Scientist: The target is a DUF4440 domain-containing protein from Bacteroidota: MKRTFLFLMLCGCSLVMRAQTADEKAVAAAVETLRKAMVDADKAGLEKITADALSYGHSSGKVENKAAFVEAIVTGKSDFKSIELADQTITISENLALVRHKLTGETNNDGQPGTVNLGVLLVWQKQKGQWKLIGRQAFKL

The starting nanobody, numbered sequentially, is: QLQLVESGGGLVQAGGSMRLSCAASRNIILYEMGWHRQAPGKQRELVAKIDDGGADYADSVKGRFTISRDNTKNTVYLQMNSLKVEDTAVYYCAALTRNYDTYYWGQGTQVTVSS

Predicted structure:
């Protein structure tokens, strides 16, 4: 009797750890999908990885909805030639994930080369089993 | 398109002075303007910045360097006094846009401080 209860308790702990690791891996993969779609100006990819209710904030206080964000990337008003992410942290809370990282990169907005150096908060929401970007706020470092 | 062209760099002895200029191709009043520098083998670092709220400086240059601007000439200046060998670097003019949080850079000017 005592040996059977101990075995079941160990199994329960293992299942909880694996579920949490799976969500962290899925969110990390979603962040990479977003990064690549922004660099590639991939309209279909951007529309798939973002929630319809997206609120996308710039360090200036400018806020874009999903349509405006996608259009800015696709038309080259916002053109990332590279994006590097550093110091990434992921916190899972039920169906929400908070991601923080430092974002650096080279840009070519409207054909003019430039650079970015930002702190970022991303808010992800699990919708029908898939993580979607629902909030983003950049800020000056 | 905003273009930035630095001038005024060169060789100077330690303890000397030098003034850098940055000519902008359009009105600079709405930008945060700045000077950054990069020494060999080091990362680019902020030296000084200026906007309508005033100027700010890196600790290593406070009291020695002064950033200023002339909006009628679309020009930003860096007055560098009491120069040290450690101030040797390529100095870059920078403009930070409000749209999409982007820095635009000049080509840089070399400052070499000899002992």

Colleague: All structures and binding effects here come from computation rather than measurement.

Scientist: Give a verdict on E32R with Y104P: tighter, looser or the same binding?

Colleague: Far looser, by prediction. Originally, binder Glu32 forms a salt bridge with target Lys140, and binder Tyr104 lies against target Gln112, Pro113 and Gly114. The mutant cannot be placed reliably, so charge repulsion from arginine and backbone distortion from proline are only possible explanations.

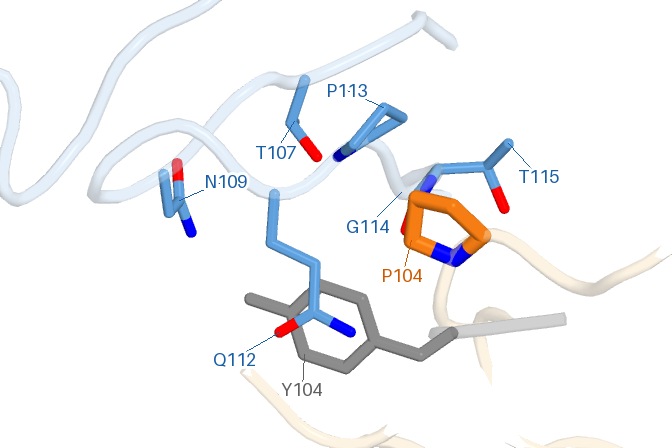
Y104P, overlaid on the starting pose near target Gln112, Pro113 and Gly114, with the old side chain gray, the new orange and target residues blue. Throughout, dashed lines are the polar contacts of just the one model drawn; a bond that most other predictions lack is treated as absent in the text.

Scientist: Do L96Y and R98G make it bind better?

Colleague: Yes, predicted binding goes up, and this becomes the working design. In the binder's CDR3 loop, Tyr96 keeps leucine's contact with target Lys140 and adds a hydrogen bond to target Ser59. The binder's Gly98 backbone bonds to target Ser59 as well as Ser60, while binder Asn99 gains contacts with target His58, Ser60 and Lys62. Glycine may let the loop settle closer, though either mutation could be responsible.

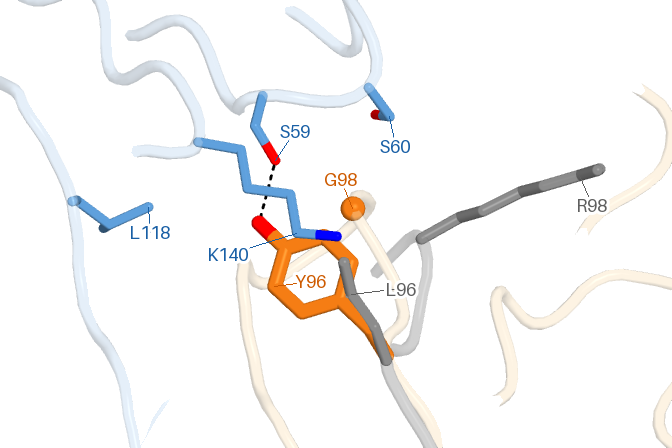
L96Y and R98G beside target Ser59, Ser60 and Lys140.

Scientist: Does binding get worse or better with Y96F and Y103E?

Colleague: Worse, the predictions say. Binder Phe96 still touches target Lys140 but lacks the hydroxyl that bonded to target Ser59. Binder position 103 keeps its backbone bond to target Thr115. That points toward the missing hydroxyl, without clearing the glutamate.

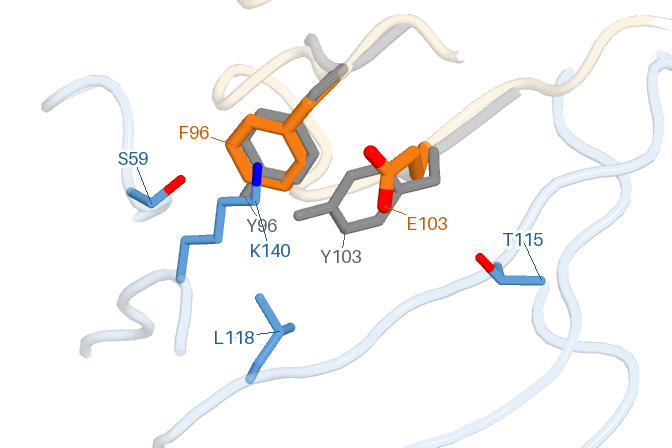
Y96F and Y103E with target Ser59, Thr115 and Lys140.

Scientist: Your verdict on I29G with Y100F?

Colleague: Tighter, as modelled, and both are carried forward. Binder position 29 has no lasting target contact either way. At binder position 100, tyrosine bonds to target Lys62 and touches Ser78, whereas phenylalanine rests against target Lys77. The ring may suit lysine's hydrocarbon stem, but these contacts don't clearly explain the gain.

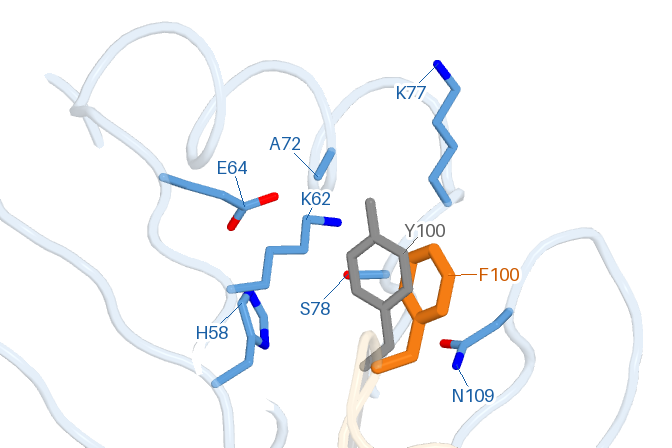
Y100F near target Lys62, Lys77 and Ser78.

Scientist: Do Y96L and F100R improve binding?

Colleague: No, it is predicted to bind far worse. Binder Leu96 loses the hydrogen bond to target Ser59, and binder Gly98 loses backbone bonds too. Binder Arg100 forms a salt bridge with target Glu64 but sits near the target's positive Lys62, which may offset that attraction.

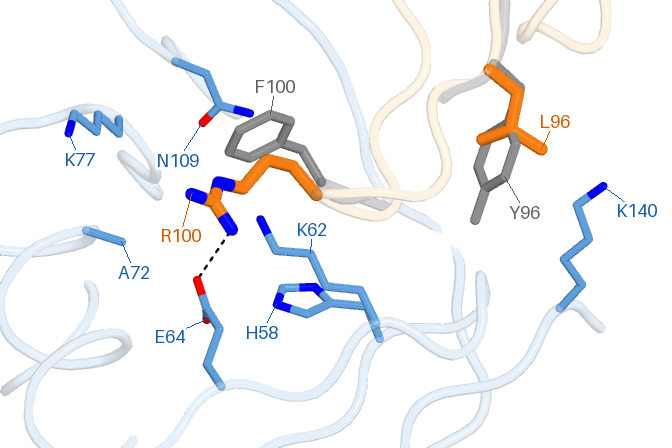
Y96L and F100R with target Lys62, Glu64 and Lys140.

Scientist: Is it worse or better with Y96L and G98R?

Colleague: Much worse, by prediction. Restoring these starting residues removes both positions' bonds to target Ser59, and binder Asp101 loses its salt bridge to target Arg136. The disturbance seems to spread along the loop.

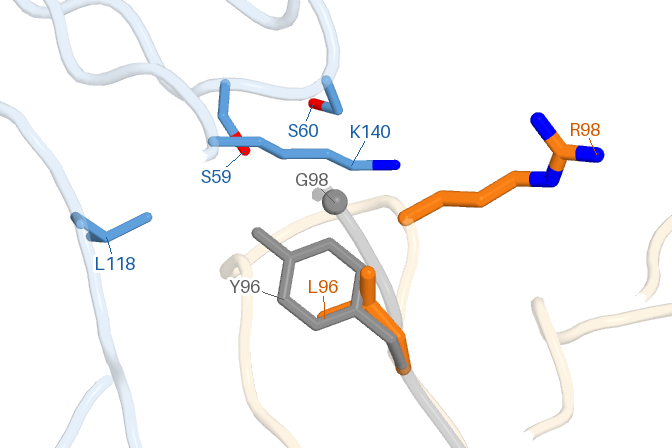
Y96L and G98R beside target Ser59, Ser60 and Lys140.

Scientist: N99D with F100Y: tighter, looser or the same?

Colleague: About the same computed binding, so the working design stays. Like asparagine, binder Asp99 bonds to target Ser60 and touches Lys62, while binder Tyr100 keeps the contact with target Lys77. Similar shapes apparently do similar jobs here.

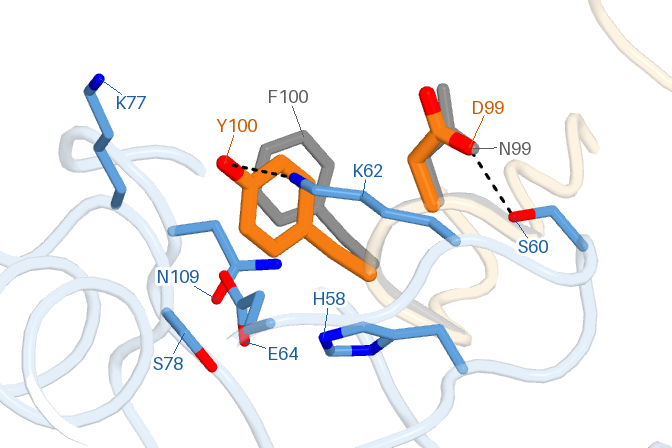
N99D and F100Y near target Ser60, Lys62 and Lys77.

Scientist: Do L30I and T97D help binding?

Colleague: Yes, predicted binding improves, and both join the working design. Neither binder position contacts the target steadily, before or after, although binder Phe100 now also touches target Ser78. An effect on loop shape is possible, but the contacts leave the cause open.

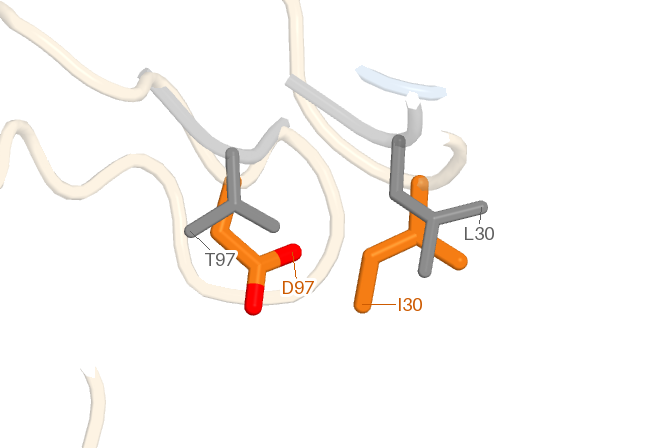
L30I and T97D, with no target residue close enough to draw.

Scientist: Can you tell me which way binding goes with N99F and F100M?

Colleague: It is expected to get worse. Binder Phe99 touches target Ser60 but cannot make asparagine's side-chain hydrogen bond to it. Binder Met100 keeps contact with target Ser78 and loses Lys77. Either loss could matter.

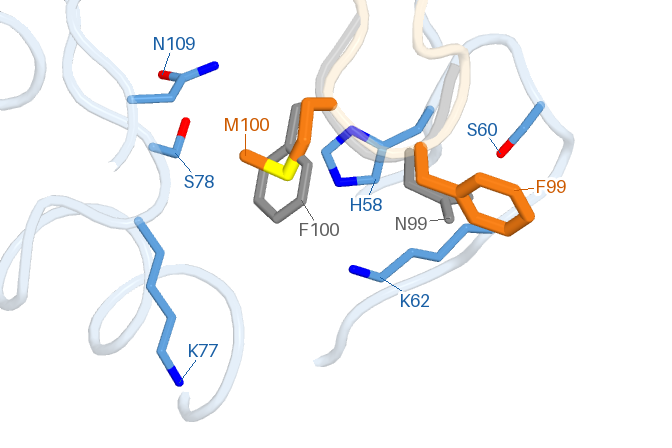
N99F and F100M near target Ser60, Lys77 and Ser78.

Scientist: What is the verdict on F100M with T102I?

Colleague: Looser, as modelled. Binder Met100 again misses target Lys77. Binder Ile102 gains contact with target Thr107 but gives up threonine's hydrogen bond to target Asn109. Binder Tyr104 also loses target Asn109, Pro113 and Gly114, suggesting that the small, polar threonine helps seat it.

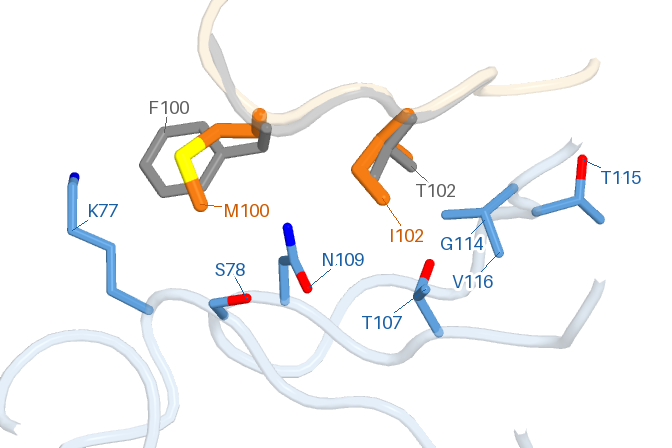
F100M and T102I with target Lys77, Thr107 and Asn109.

Scientist: Does it bind better with N99D and T102Y?

Colleague: No, predicted binding falls sharply. Binder Asp99 preserves asparagine's contacts, but binder Tyr102 leans on target Asn109 without bonding to it and no longer touches target Gly114. Binder Tyr104 loses its bond to that asparagine too. Since N99D was tolerated in another pairing, the bulky tyrosine is the likelier cause.

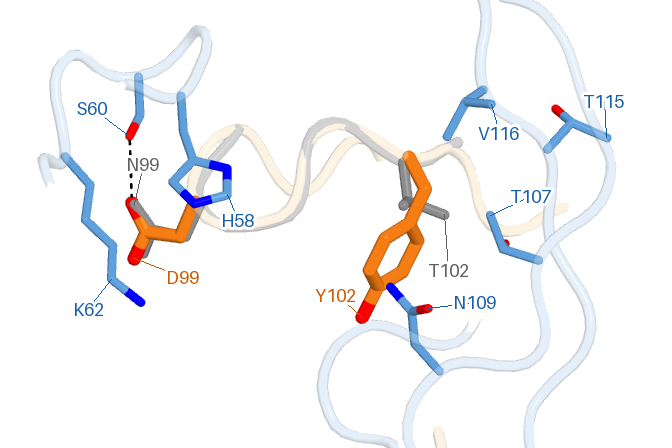
N99D and T102Y near target Ser60, Lys62 and Asn109.

Scientist: Worse or better with Y96L and G98E?

Colleague: Far worse, by prediction. Binder Leu96 loses target Ser59 and only grazes Lys140. Binder Glu98 gains a salt bridge to that lysine but drops glycine's backbone bond to target Ser59. The new charge pair apparently cannot make up the difference.

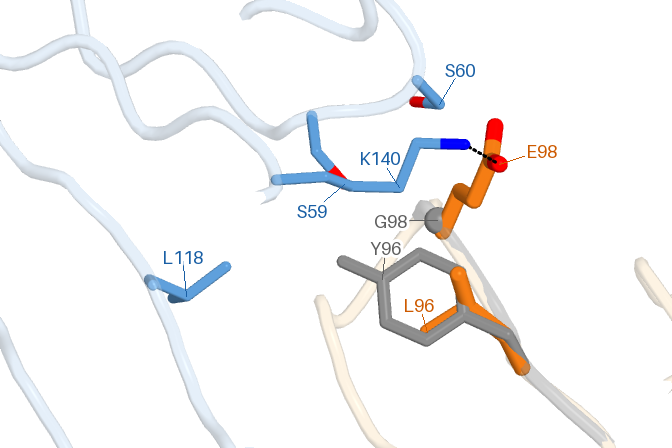
Y96L and G98E beside target Ser59, Ser60 and Lys140.

Scientist: Give a verdict on Y96K with Y103T.

Colleague: Much looser, as computed. Binder Thr103 retains the backbone bond to target Thr115. Binder Lys96 loses the bond to target Ser59 and scarcely reaches target Lys140, where a positive side chain is plausibly a poor substitute for an aromatic ring.

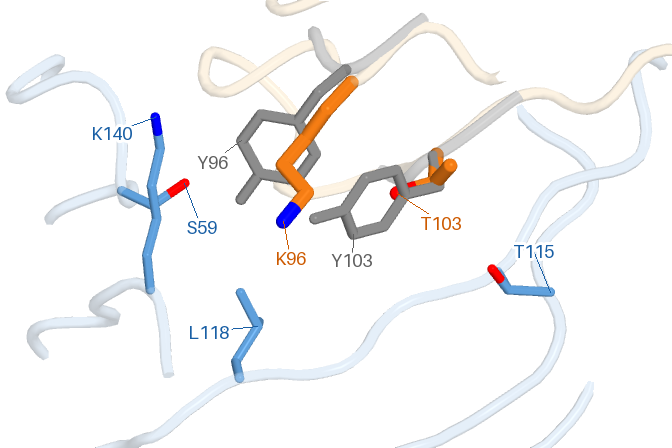
Y96K and Y103T with target Ser59, Thr115 and Lys140.

Scientist: Do G98L and T102R strengthen binding?

Colleague: No, it is expected to bind far worse. Binder Arg102 still bonds to target Asn109 and adds target Ser78, Phe80 and Thr107. However, binder Leu98 loses the backbone bond to target Ser59, binder Asn99 loses target Ser60 and Lys62, and binder Asp101 loses target Arg136. Added contacts seem not to compensate for unsettling this stretch.

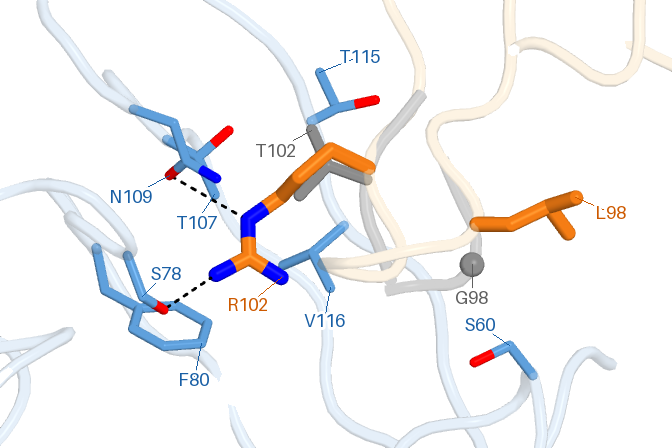
G98L and T102R near target Ser60, Ser78, Phe80 and Asn109.

Scientist: Does binding get worse or better with Y96A and N99Q?

Colleague: Much worse, the predictions say. Binder Ala96 holds neither Ser59 nor Lys140 on the target, and binder Gln99 loses the bond to target Ser60. Alanine is probably too short, while glutamine may carry its amide too far.

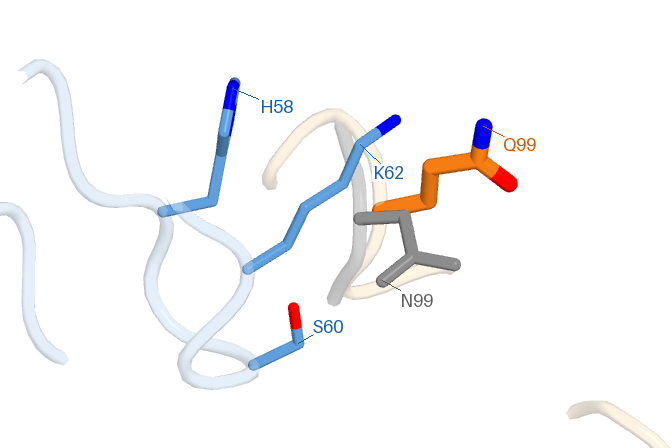
N99Q beside target His58, Ser60 and Lys62.

Scientist: G98A with N99S: tighter, looser or the same?

Colleague: Looser, by prediction. Binder Ala98 still makes backbone bonds with target Ser59 and Ser60. Binder Ser99 bonds through its backbone to target His58 and Lys62 but lacks asparagine's bond to target Ser60, perhaps because it is shorter. Binder Phe100 also slips off target Ser78.

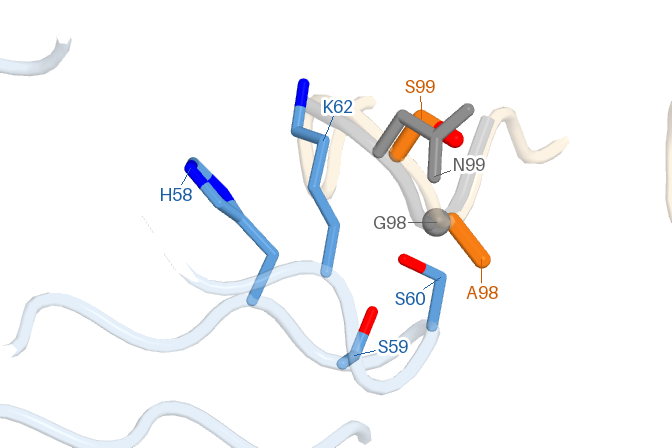
G98A and N99S beside target His58, Ser59, Ser60 and Lys62.

Scientist: Do G98A and F100N make it bind better?

Colleague: No, predicted binding stays about the same, and neither is kept. Binder Ala98 preserves glycine's backbone bonds. Binder Asn100 leaves target Lys77 and Ser78 and only brushes target His58 and Asn109. This suggests the ring is dispensable here, and that serine was the larger problem in the previous mutant.

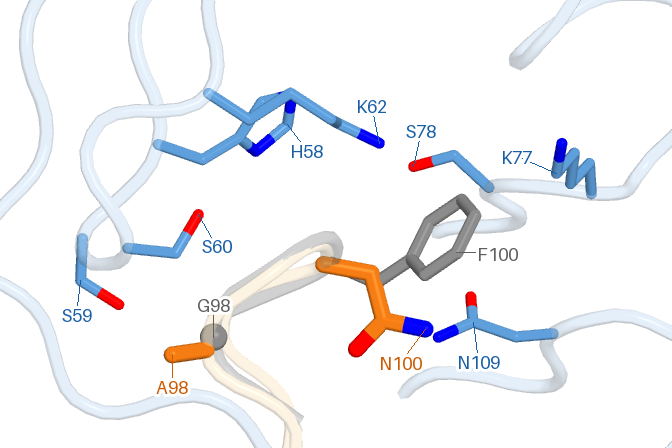
G98A and F100N with target Ser59, Ser60, Lys77 and Ser78.

Scientist: Which design comes out best overall?

Colleague: The one carrying I29G, L30I, L96Y, T97D, R98G and Y100F, confidently modelled and predicted to bind far better than the start: QLQLVESGGGLVQAGGSMRLSCAASRNIGIYEMGWHRQAPGKQRELVAKIDDGGADYADSVKGRFTISRDNTKNTVYLQMNSLKVEDTAVYYCAAYDGNFDTYYWGQGTQVTVSS

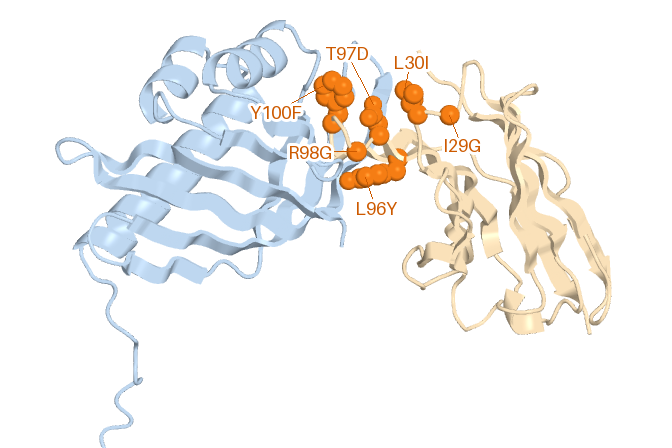
The whole final complex, with the target pale blue, the binder pale orange and side chains that differ from the start as orange spheres.

Scientist: What does this target want from a binder?

Colleague: The predictions favor a CDR3 that hydrogen-bonds closely to target His58, Ser59 and Ser60. On the binder, that means tyrosine at 96 to reach target Ser59 and Lys140, glycine or perhaps alanine at 98, and asparagine or possibly aspartate at 99. Threonine at 102 suits target Asn109. Binder position 100 is more permissive: phenylalanine is retained, with tyrosine and asparagine tolerated in their pairings.

Around these, binder Glu32 and Asp101 pair with target Lys140 and Arg136, respectively. Binder Tyr104 covers target Gln112 to Gly114, while the binder's Trp105 and Tyr103 backbone bond to target Thr115.

The predictions disfavor replacing binder Tyr96, large side chains at 98 or 102, and arginine or methionine at 100, even when new contacts appear. Because the mutations come in pairs, each single-position preference remains an inference.